Substitutions in a minibinder against a response regulator transcription factor

The target was a response regulator transcription factor from Actinomycetota: MGGPMDTVRVFLIGRRTMCMEGLAAILSTCGSVSIVGRAHEWTEGLTRAKALDSDVVVVDMVHCPECGPATAASCVKELEDANVVILGVPGGDTTVVDALQAGALGFLSLDQADPDTVCSTVLAAARGEAAIDPRISSAVLARMRNLSQAVSTTGPHDASPTQREAQVLELLVKGCSNRQISVALHVSENTVKNHLHAIYAKLGAESRTQAVSEAIRRGLVSQ

The starting design was a 65-residue minibinder: MSEEQYKKLKKLEKKLGGQFPIYMALIEKVMKMDKEEQEEKFKELKEDADEPEREFLELMWEIFQ

Modelled complex:
């Protein structure tokens, strides 16, 4: 009845050639995926992924000595219109937590990177859905609980959001998406994400729902 | 495939771990190319391969000749 109406445009960033070629081979079997480009250098990859209007960007962080927590967060921050899937290892890589806190939608564990899992993770990310290995989810939750405890006990509590952060928080409580907030406040989505990050830290929140609940409880916004 | 090749493959599977299914998917795609393209692709892949990857590629070439 004709070809697919919507093809997911996937860009691959990673330094390991055989891994990237193998992922591309797997993704070519998915039926709804088109590989629009590949890069092995981070800066080039981010630039090209944006220029090609990629729907999903898969970022290989396995065995990357230059990849730290800031690299994962920067990838997600820079790829504002694309959904990010991280390829990594379970249980020991702090970049997973940082990437997920920055808004990555998927984590593809190297030890579960069979064709069906690769395809389903990428397609879920394209739909804006999270796809996370349960073992990673458990580690992420444990890490977030530890960070929450640390903020509670040691962080300087700068009790109030800034004026701009309060504006963002008001719209968040009303259920506005990051895009809707960016339009309403005449700022980029990256600016909104930065404000939300700061708001979450100030509220000790680990999620959007928790941030909304805490903001209401503290009387920081009108109901 | 010989018994010796099978034993080598099993050792490589353990060594490569989660990369093994990814690399097998690559080989499946390469084996669909014509023979001349296969030879060029294996040569190209070997240029950038680390030692376990090169060992894998060499074994695959032996098996699928």
């Amino acid at each position: 009845m004709g070809g697919p109406m919507d093809t997911v445009r996937v860009f691959l960033i990673g330094r390991r050639t055989m891994c990237m070629e193998g992922l591309a081979a797997i993704l070519s079997t998915c039926g709804s995926v088109s590989i629009v480009g590949r890069a092995h250098e981070w800066t080039e990859g981010l630039t090209r992924a944006k220029a090609l209007d990629s729907d999903v960007v898969v970022v290989d962080m396995v065995h990357c000595p230059e990849c730290g927590p800031a690299t994962a967060a920067s990838c997600v921050k820079e790829l504002e219109d694309a959904n990010v899937v991280i390829l990594g290892v379970p249980g020991g890589d702090t970049t997973v937590v940082d990437a997920l806190q920055a808004g990555a939608l998927g984590f593809l564990s190297l030890d579960q990177a069979d064709p069906d899992t690769v395809c389903s993770t990428v397609l879920a990310a394209a739909r804006g859905e999270a796809a996370i290995d349960p073992r990673i989810s458990s580690a992420v939750l444990a890490r977030m609980r530890n960070l929450s405890q640390a903020v509670s006990t040691t962080g300087p509590h700068d009790a109030s959001p800034t004026q701009r952060e309060a504006q963002v928080l008001e719209l968040l409580v009303k259920g506005c998406s990051n895009r809707q907030i960016s339009v309403a406040l005449h700022v980029s989505e990256n600016t909104v994400k930065n404000h939300l990050h700061a708001i979450y830290a100030k509220l000790g929140a680990e999620s959007r729902t928790q941030a909304v609940s805490e903001a209401i409880r503290r009387g920081l916004v009108s109901q | 495939m010989s018994e010796e090749q099978y034993k080598k493959l099993k050792k490589l599977e353990k060594k490569l771990g989660g990369q093994f299914p990814i690399y097998m998917a690559l080989i499946e795609k390469v084996m669909k190319m014509d023979k001349e393209e296969q030879e060029e692709k294996f040569k190209e892949l070997k240029e950038d391969a680390d030692e376990p990857e090169r060992e894998f590629l060499e074994l695959m070439w032996e098996i699928f000749q």

All structures and binding effects described here were computed, and none was measured in an experiment.

The first step made two substitutions in the binder, Gln19Asp in helix 2 and Asp50Thr in a loop. Predicted affinity increased. Gln19 had rested against target Leu110, whereas Asp19 formed a hydrogen bond with target His63. Asp50 had lacked a steady partner, and Thr50 only grazed target Arg16. The new hydrogen bond was a plausible source of the gain, although neither substitution was tested alone. Both were carried forward in the working design.

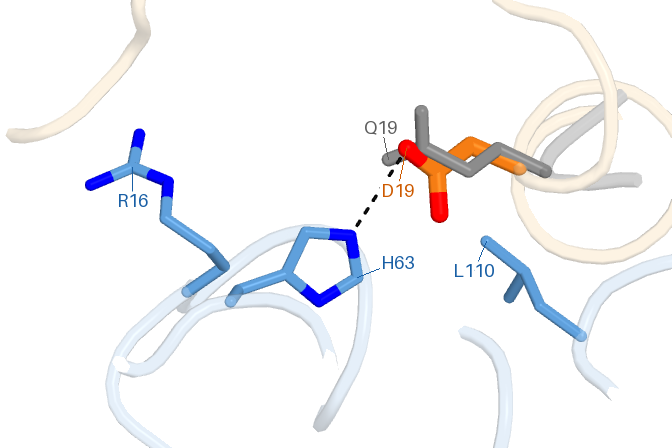
Gln19Asp near target Arg16, His63 and Leu110, with the old side chain in gray, the new one in orange and target residues in blue. Each close-up shows one of several predicted models, with close polar atoms joined by dashes; a bond that most other predictions lack is treated as absent in the text.

The second step combined Asp19Glu and Ala25Leu in helix 2 with Ala49Asp in a loop. The variant was predicted to bind far worse and could not be placed reliably on the target. Glutamate may have been too long to preserve the bond to target His63, or leucine too bulky where Ala25 had met target Ile26. The working design was kept.

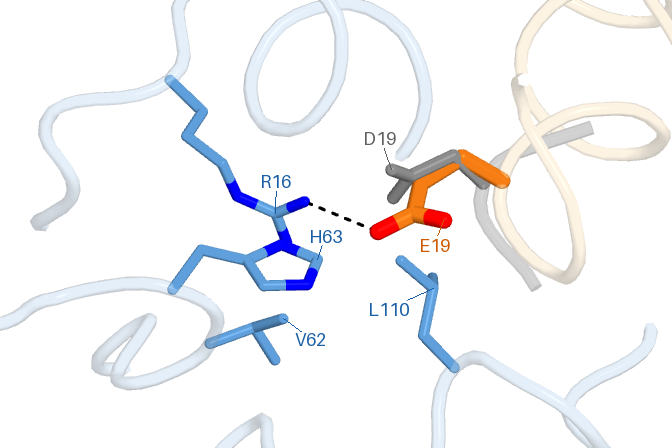
Asp19Glu with target Arg16, Val62, His63 and Leu110.

Next came Gly18Ala, in the loop before helix 2, and Tyr23Pro within that helix. Predicted affinity decreased sharply, and no dependable binding position emerged. Tyr23 had lain against target Met18 and Cys19. Proline offers neither an aromatic ring nor a backbone NH for helical hydrogen bonding, so it may have disturbed both packing and helix. The pair was dropped.

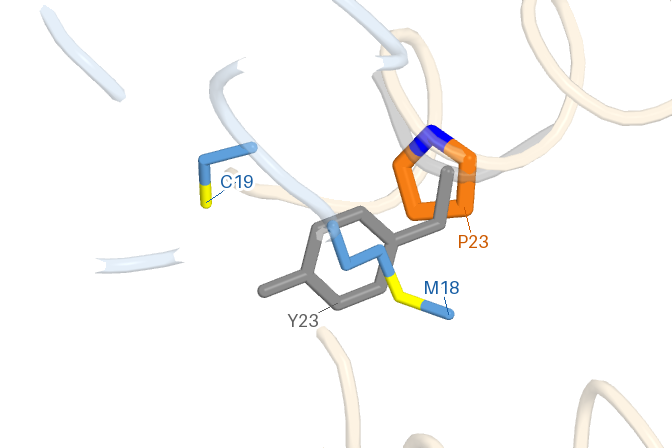
Tyr23Pro beside target Met18 and Cys19.

The fourth step paired Gly18Pro with Arg54Met in helix 4. The predicted effect was about neutral. Pro18 settled against target Leu110 and Asp111, which glycine had only brushed, while binder position 54 had no lasting contact either way. Nearby packing shifted: binder Ile22, for example, left target Cys19 and Ala113 for Leu110. Gains and losses may have cancelled, and neither substitution was adopted.

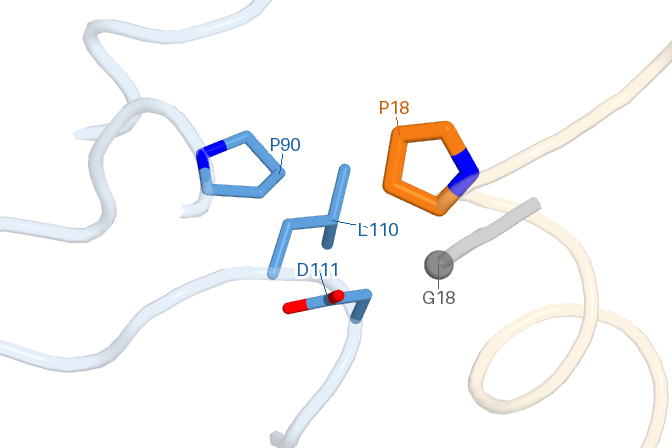
Gly18Pro with target Pro90, Leu110 and Asp111.

Asp48Ser in a loop and Glu53Tyr in helix 4 followed. By the model, this variant was far less likely to bind, and its placement was uncertain. Both original carboxylates had formed salt bridges with target Arg16, and Asp48 had also hydrogen-bonded to target Thr17. Neutral replacements probably deprived the positively charged arginine of its partners. Both acids stayed in the working design.

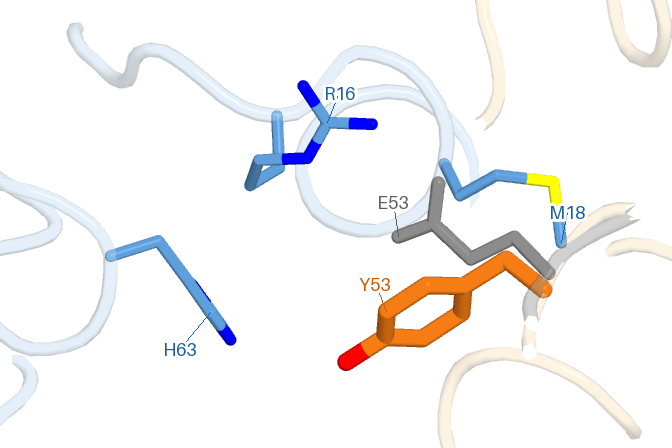
Glu53Tyr, with the variant laid onto the earlier design's pose, near target Arg16, Met18 and His63.

The sixth step introduced Tyr23Arg together with Glu44Tyr and Leu45Tyr in helix 3. The modelled interface deteriorated greatly. Both new tyrosines reached target Thr17, and binder position 44 no longer held a negative charge near target Glu21. However, Arg23 lacked the old contact with target Cys19, binder Asp19 lost its bond to target His63, and binder Lys41 lost its salt bridge to target Glu21. The added packing apparently could not repay these losses, and the variant was set aside.

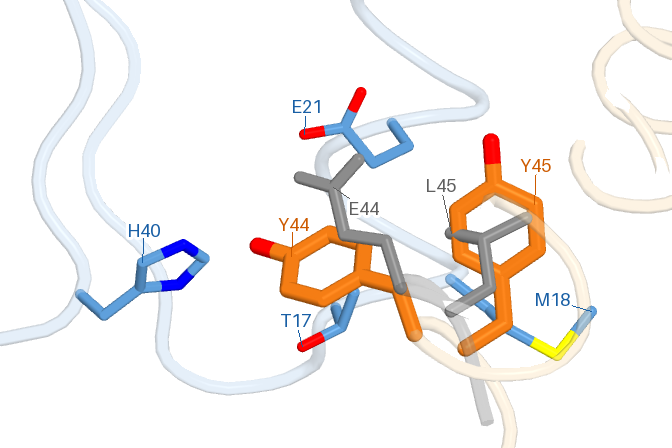
Leu45Tyr and Glu44Tyr with target Thr17, Met18, Glu21 and His40.

Ile22Phe and Lys29Glu, both in helix 2, came next. Their predicted effect was strongly negative. Phe22 kept the isoleucine's contacts and added target Leu23, Ile26, Leu87 and Leu110, while Glu29 stayed against target Ala25. Farther away, binder Leu45 came off target Met18 and Glu21, and binder Asp48 lost a backbone hydrogen bond to target Arg16. The ring may have gained local packing by shifting the rest of the binder, though the charge reversal could also have mattered. Neither was retained.

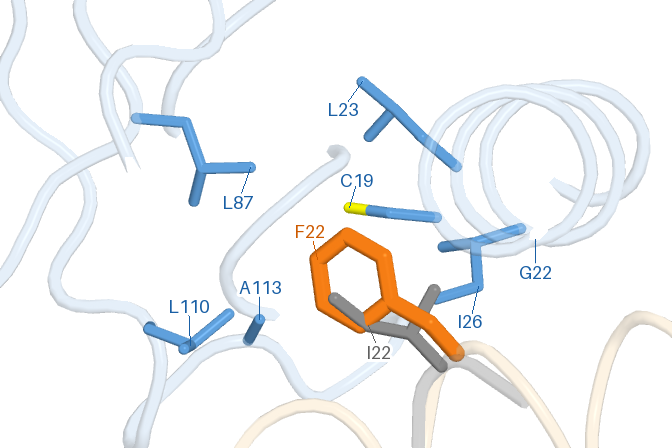
Ile22Phe among target Cys19, Gly22, Leu23, Ile26, Leu87, Leu110 and Ala113.

The eighth step made Tyr6Phe in helix 1, Asp19Ser and Lys29Tyr. This variant was predicted to bind worse and was discarded. Ser19 still hydrogen-bonded to target His63, Tyr29 met target Ala25 as lysine had, and binder position 6 had no steady partner before or after. The contacts did not explain the decline.

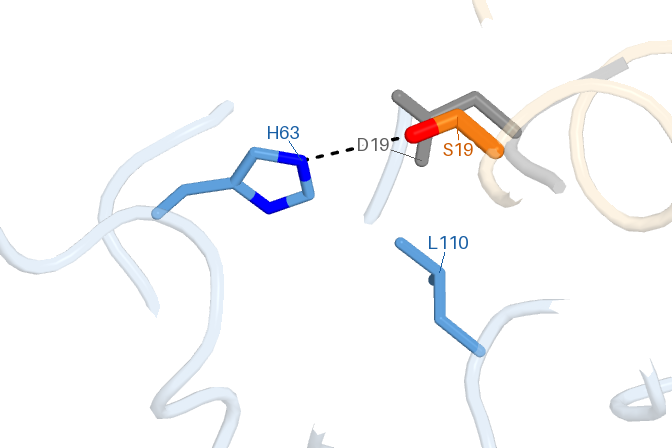
Asp19Ser beside target His63 and Leu110.

With Ile22Trp and the loop substitution Thr50Glu, predicted affinity decreased steeply, and the model found no trustworthy arrangement of the complex. Ile22 had fitted against target Cys19, Gly22 and Ala113, while Thr50 had hardly engaged the target. Taken with the phenylalanine variant, this suggested limited room for an aromatic ring at binder position 22, although neither ring was tried alone. The working design stood.

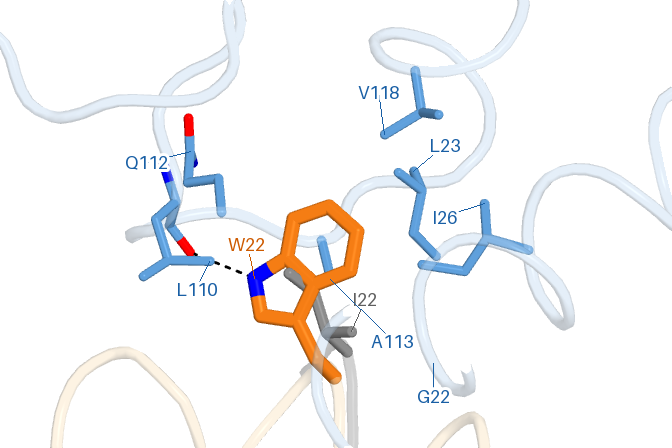
Ile22Trp with nearby target residues including Gly22, Leu23, Ile26, Leu110 and Ala113.

The tenth step joined Ala49Asn and Thr50Ile in the loop with Leu57Val in helix 4. The modelled interface deteriorated severely. Asn49 now lay against target Met18, which the shorter Val57 still reached, but binder Leu45 lost its hold on target Met18 and Glu21. Binder Asp19 also traded its bond to target His63 for a salt bridge with target Arg16. Repacking around the methionine may have unsettled the wider interface, and all three substitutions were dropped.

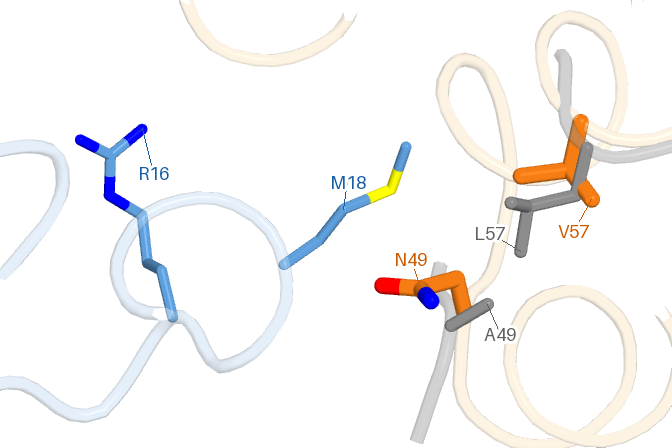
Leu57Val and Ala49Asn with target Arg16 and Met18.

Asp19Phe and Glu53Lys were then tried together. The model rated this variant much less likely to bind and could not settle on its position. Phenylalanine could not reproduce the aspartate's hydrogen bond to target His63, and lysine put a positive charge where Glu53 had paired with target Arg16. Either could have been costly, and neither was kept.

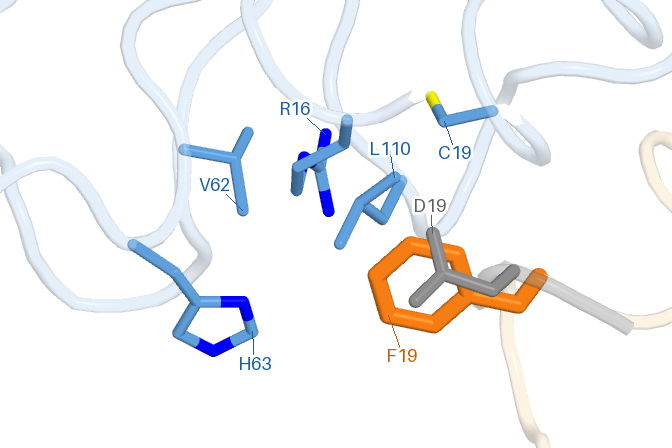
Asp19Phe near target Arg16, Cys19, Val62, His63 and Leu110.

The twelfth step combined Lys29Tyr with Glu44Leu and Glu47Gly in helix 3. The variant was predicted to bind better. Tyr29 extended across target Ala25 and Ser28, and Leu44 lightly touched target Thr17 and Glu21, removing the like-charge pairing with that glutamate. Binder position 47 had no stable contact. Broader packing and reduced repulsion may both have helped, but Tyr29 and a neutral residue 44 had each appeared in poorer variants, so neither guaranteed a gain. All three substitutions entered the working design.

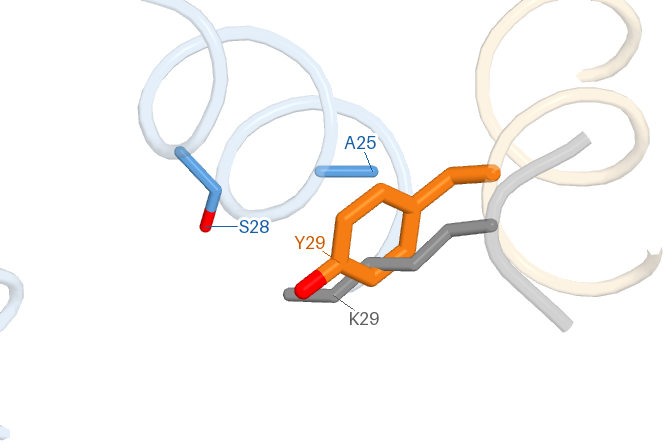
Lys29Tyr beside target Ala25 and Ser28.

On this background, Asp48Asn and Glu53Asn replaced two acids with amides. Predicted affinity decreased greatly. Asp48 had hydrogen-bonded to target Thr17, including its backbone, whereas Asn48 scarcely reached it. Asn53 remained against target Met18 but lost the salt bridge to target Arg16, and binder Asp19 parted from target His63. Because asparagine is close to aspartate in size, the result pointed to a need for charge in this region. The acids were retained.

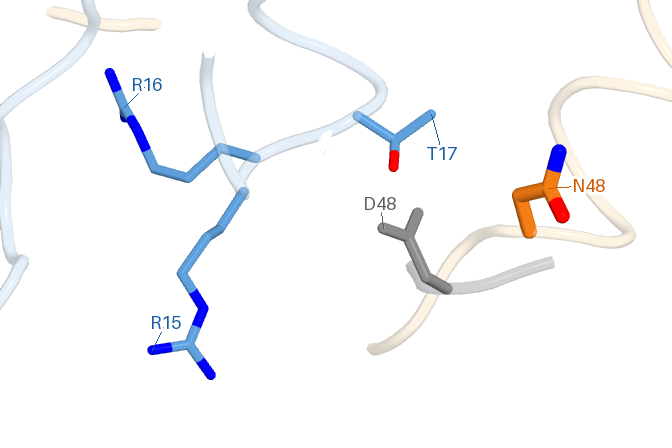
Asp48Asn with target Arg15, Arg16 and Thr17.

The fourteenth step made Leu44Met and Leu57Phe. The predicted effect was large and negative. Met44 leaned on target Glu21, and Phe57 met target Met18 just as leucine had. Crowding by the ring was conceivable, but the contacts gave no clear explanation. Both leucines stayed.

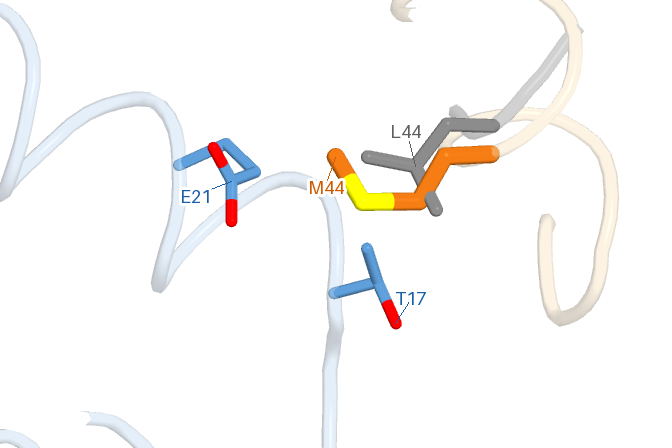
Leu44Met beside target Thr17 and Glu21.

Gly18Arg and Tyr23His followed, and the modelled interface deteriorated. Arg18 reached target Val89 and Leu110 but brought its positive charge near target Arg135. The smaller His23 kept contact with target Met18 and lost target Cys19. Repulsion, reduced coverage or both may have outweighed the new packing, and the working design was unchanged.

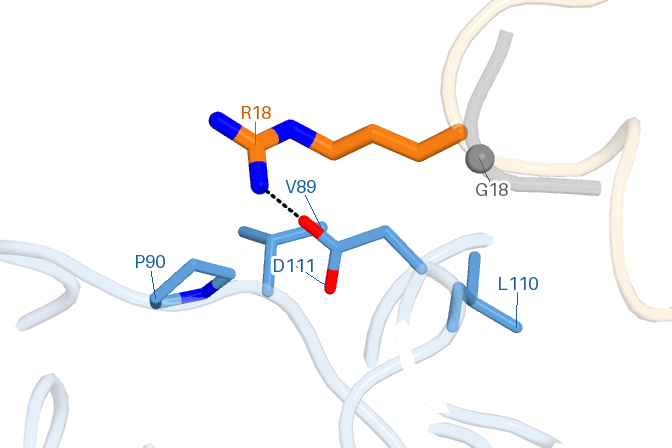
Gly18Arg with target Val89, Pro90, Leu110 and Asp111.

The sixteenth step brought together Tyr23Ser, Asp48Met and Glu53Asp. This variant was predicted to bind far worse. Ser23 only skimmed target Arg16 and Met18, and Met48 lay against target Thr17 and Glu21 without the aspartate's hydrogen bonds. Binder Leu45 also slipped off target Met18. Since Asp53 preserved the salt bridge to target Arg16, the other two substitutions seemed the likelier causes. None was adopted.

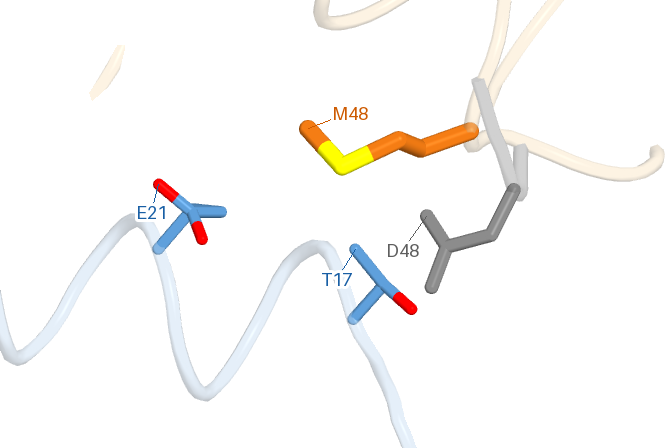
Asp48Met, with the old binder laid onto the new pose, near target Thr17 and Glu21.

The best design overall came from the twelfth step and carried Gln19Asp, Lys29Tyr, Glu44Leu, Glu47Gly and Asp50Thr. It was predicted to bind far better than the starting design, and its interface was modelled with confidence.

Its sequence was: MSEEQYKKLKKLEKKLGGDFPIYMALIEYVMKMDKEEQEEKFKLLKGDATEPEREFLELMWEIFQ

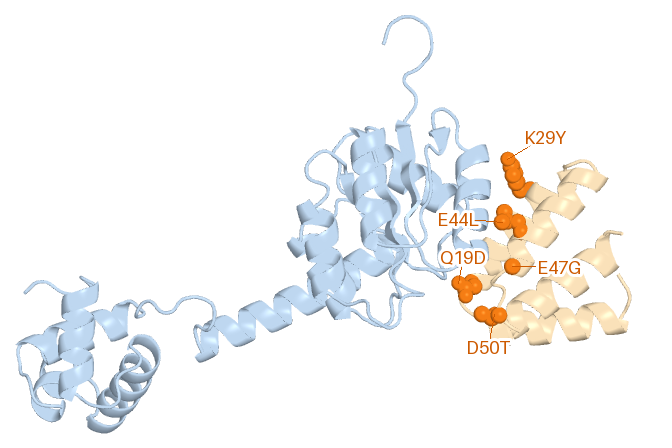
The whole final complex, with the target in pale blue, the binder in pale orange and side chains that differ from the start as orange spheres.

Against this target, the predictions favored a closely fitted nonpolar core. Binder Tyr23, Leu45, Phe56 and Leu57 surrounded target Met18, while binder Ile22, Ala25, Leu26 and Tyr29 followed the target helix from Glu21 to Ser28. The preferred design held tyrosine at position 23, medium-sized aliphatic side chains at 22, 45 and 57, and a small one at 25.

Around that core, the predictions favored specific polar partners: binder Asp19 for target His63, binder Asp48 for target Thr17, binder Glu53 for target Arg16, and binder Lys41 for target Glu21, with a neutral leucine nearby at binder position 44. They argued against neutralizing or reversing the acids at binder positions 48 and 53, placing aromatic bulk at 22, replacing Tyr23, or bringing a positive charge near target Arg135. Because every step changed several residues, these preferences remained inferences, but added packing repeatedly failed to raise predicted affinity when established contacts were lost elsewhere.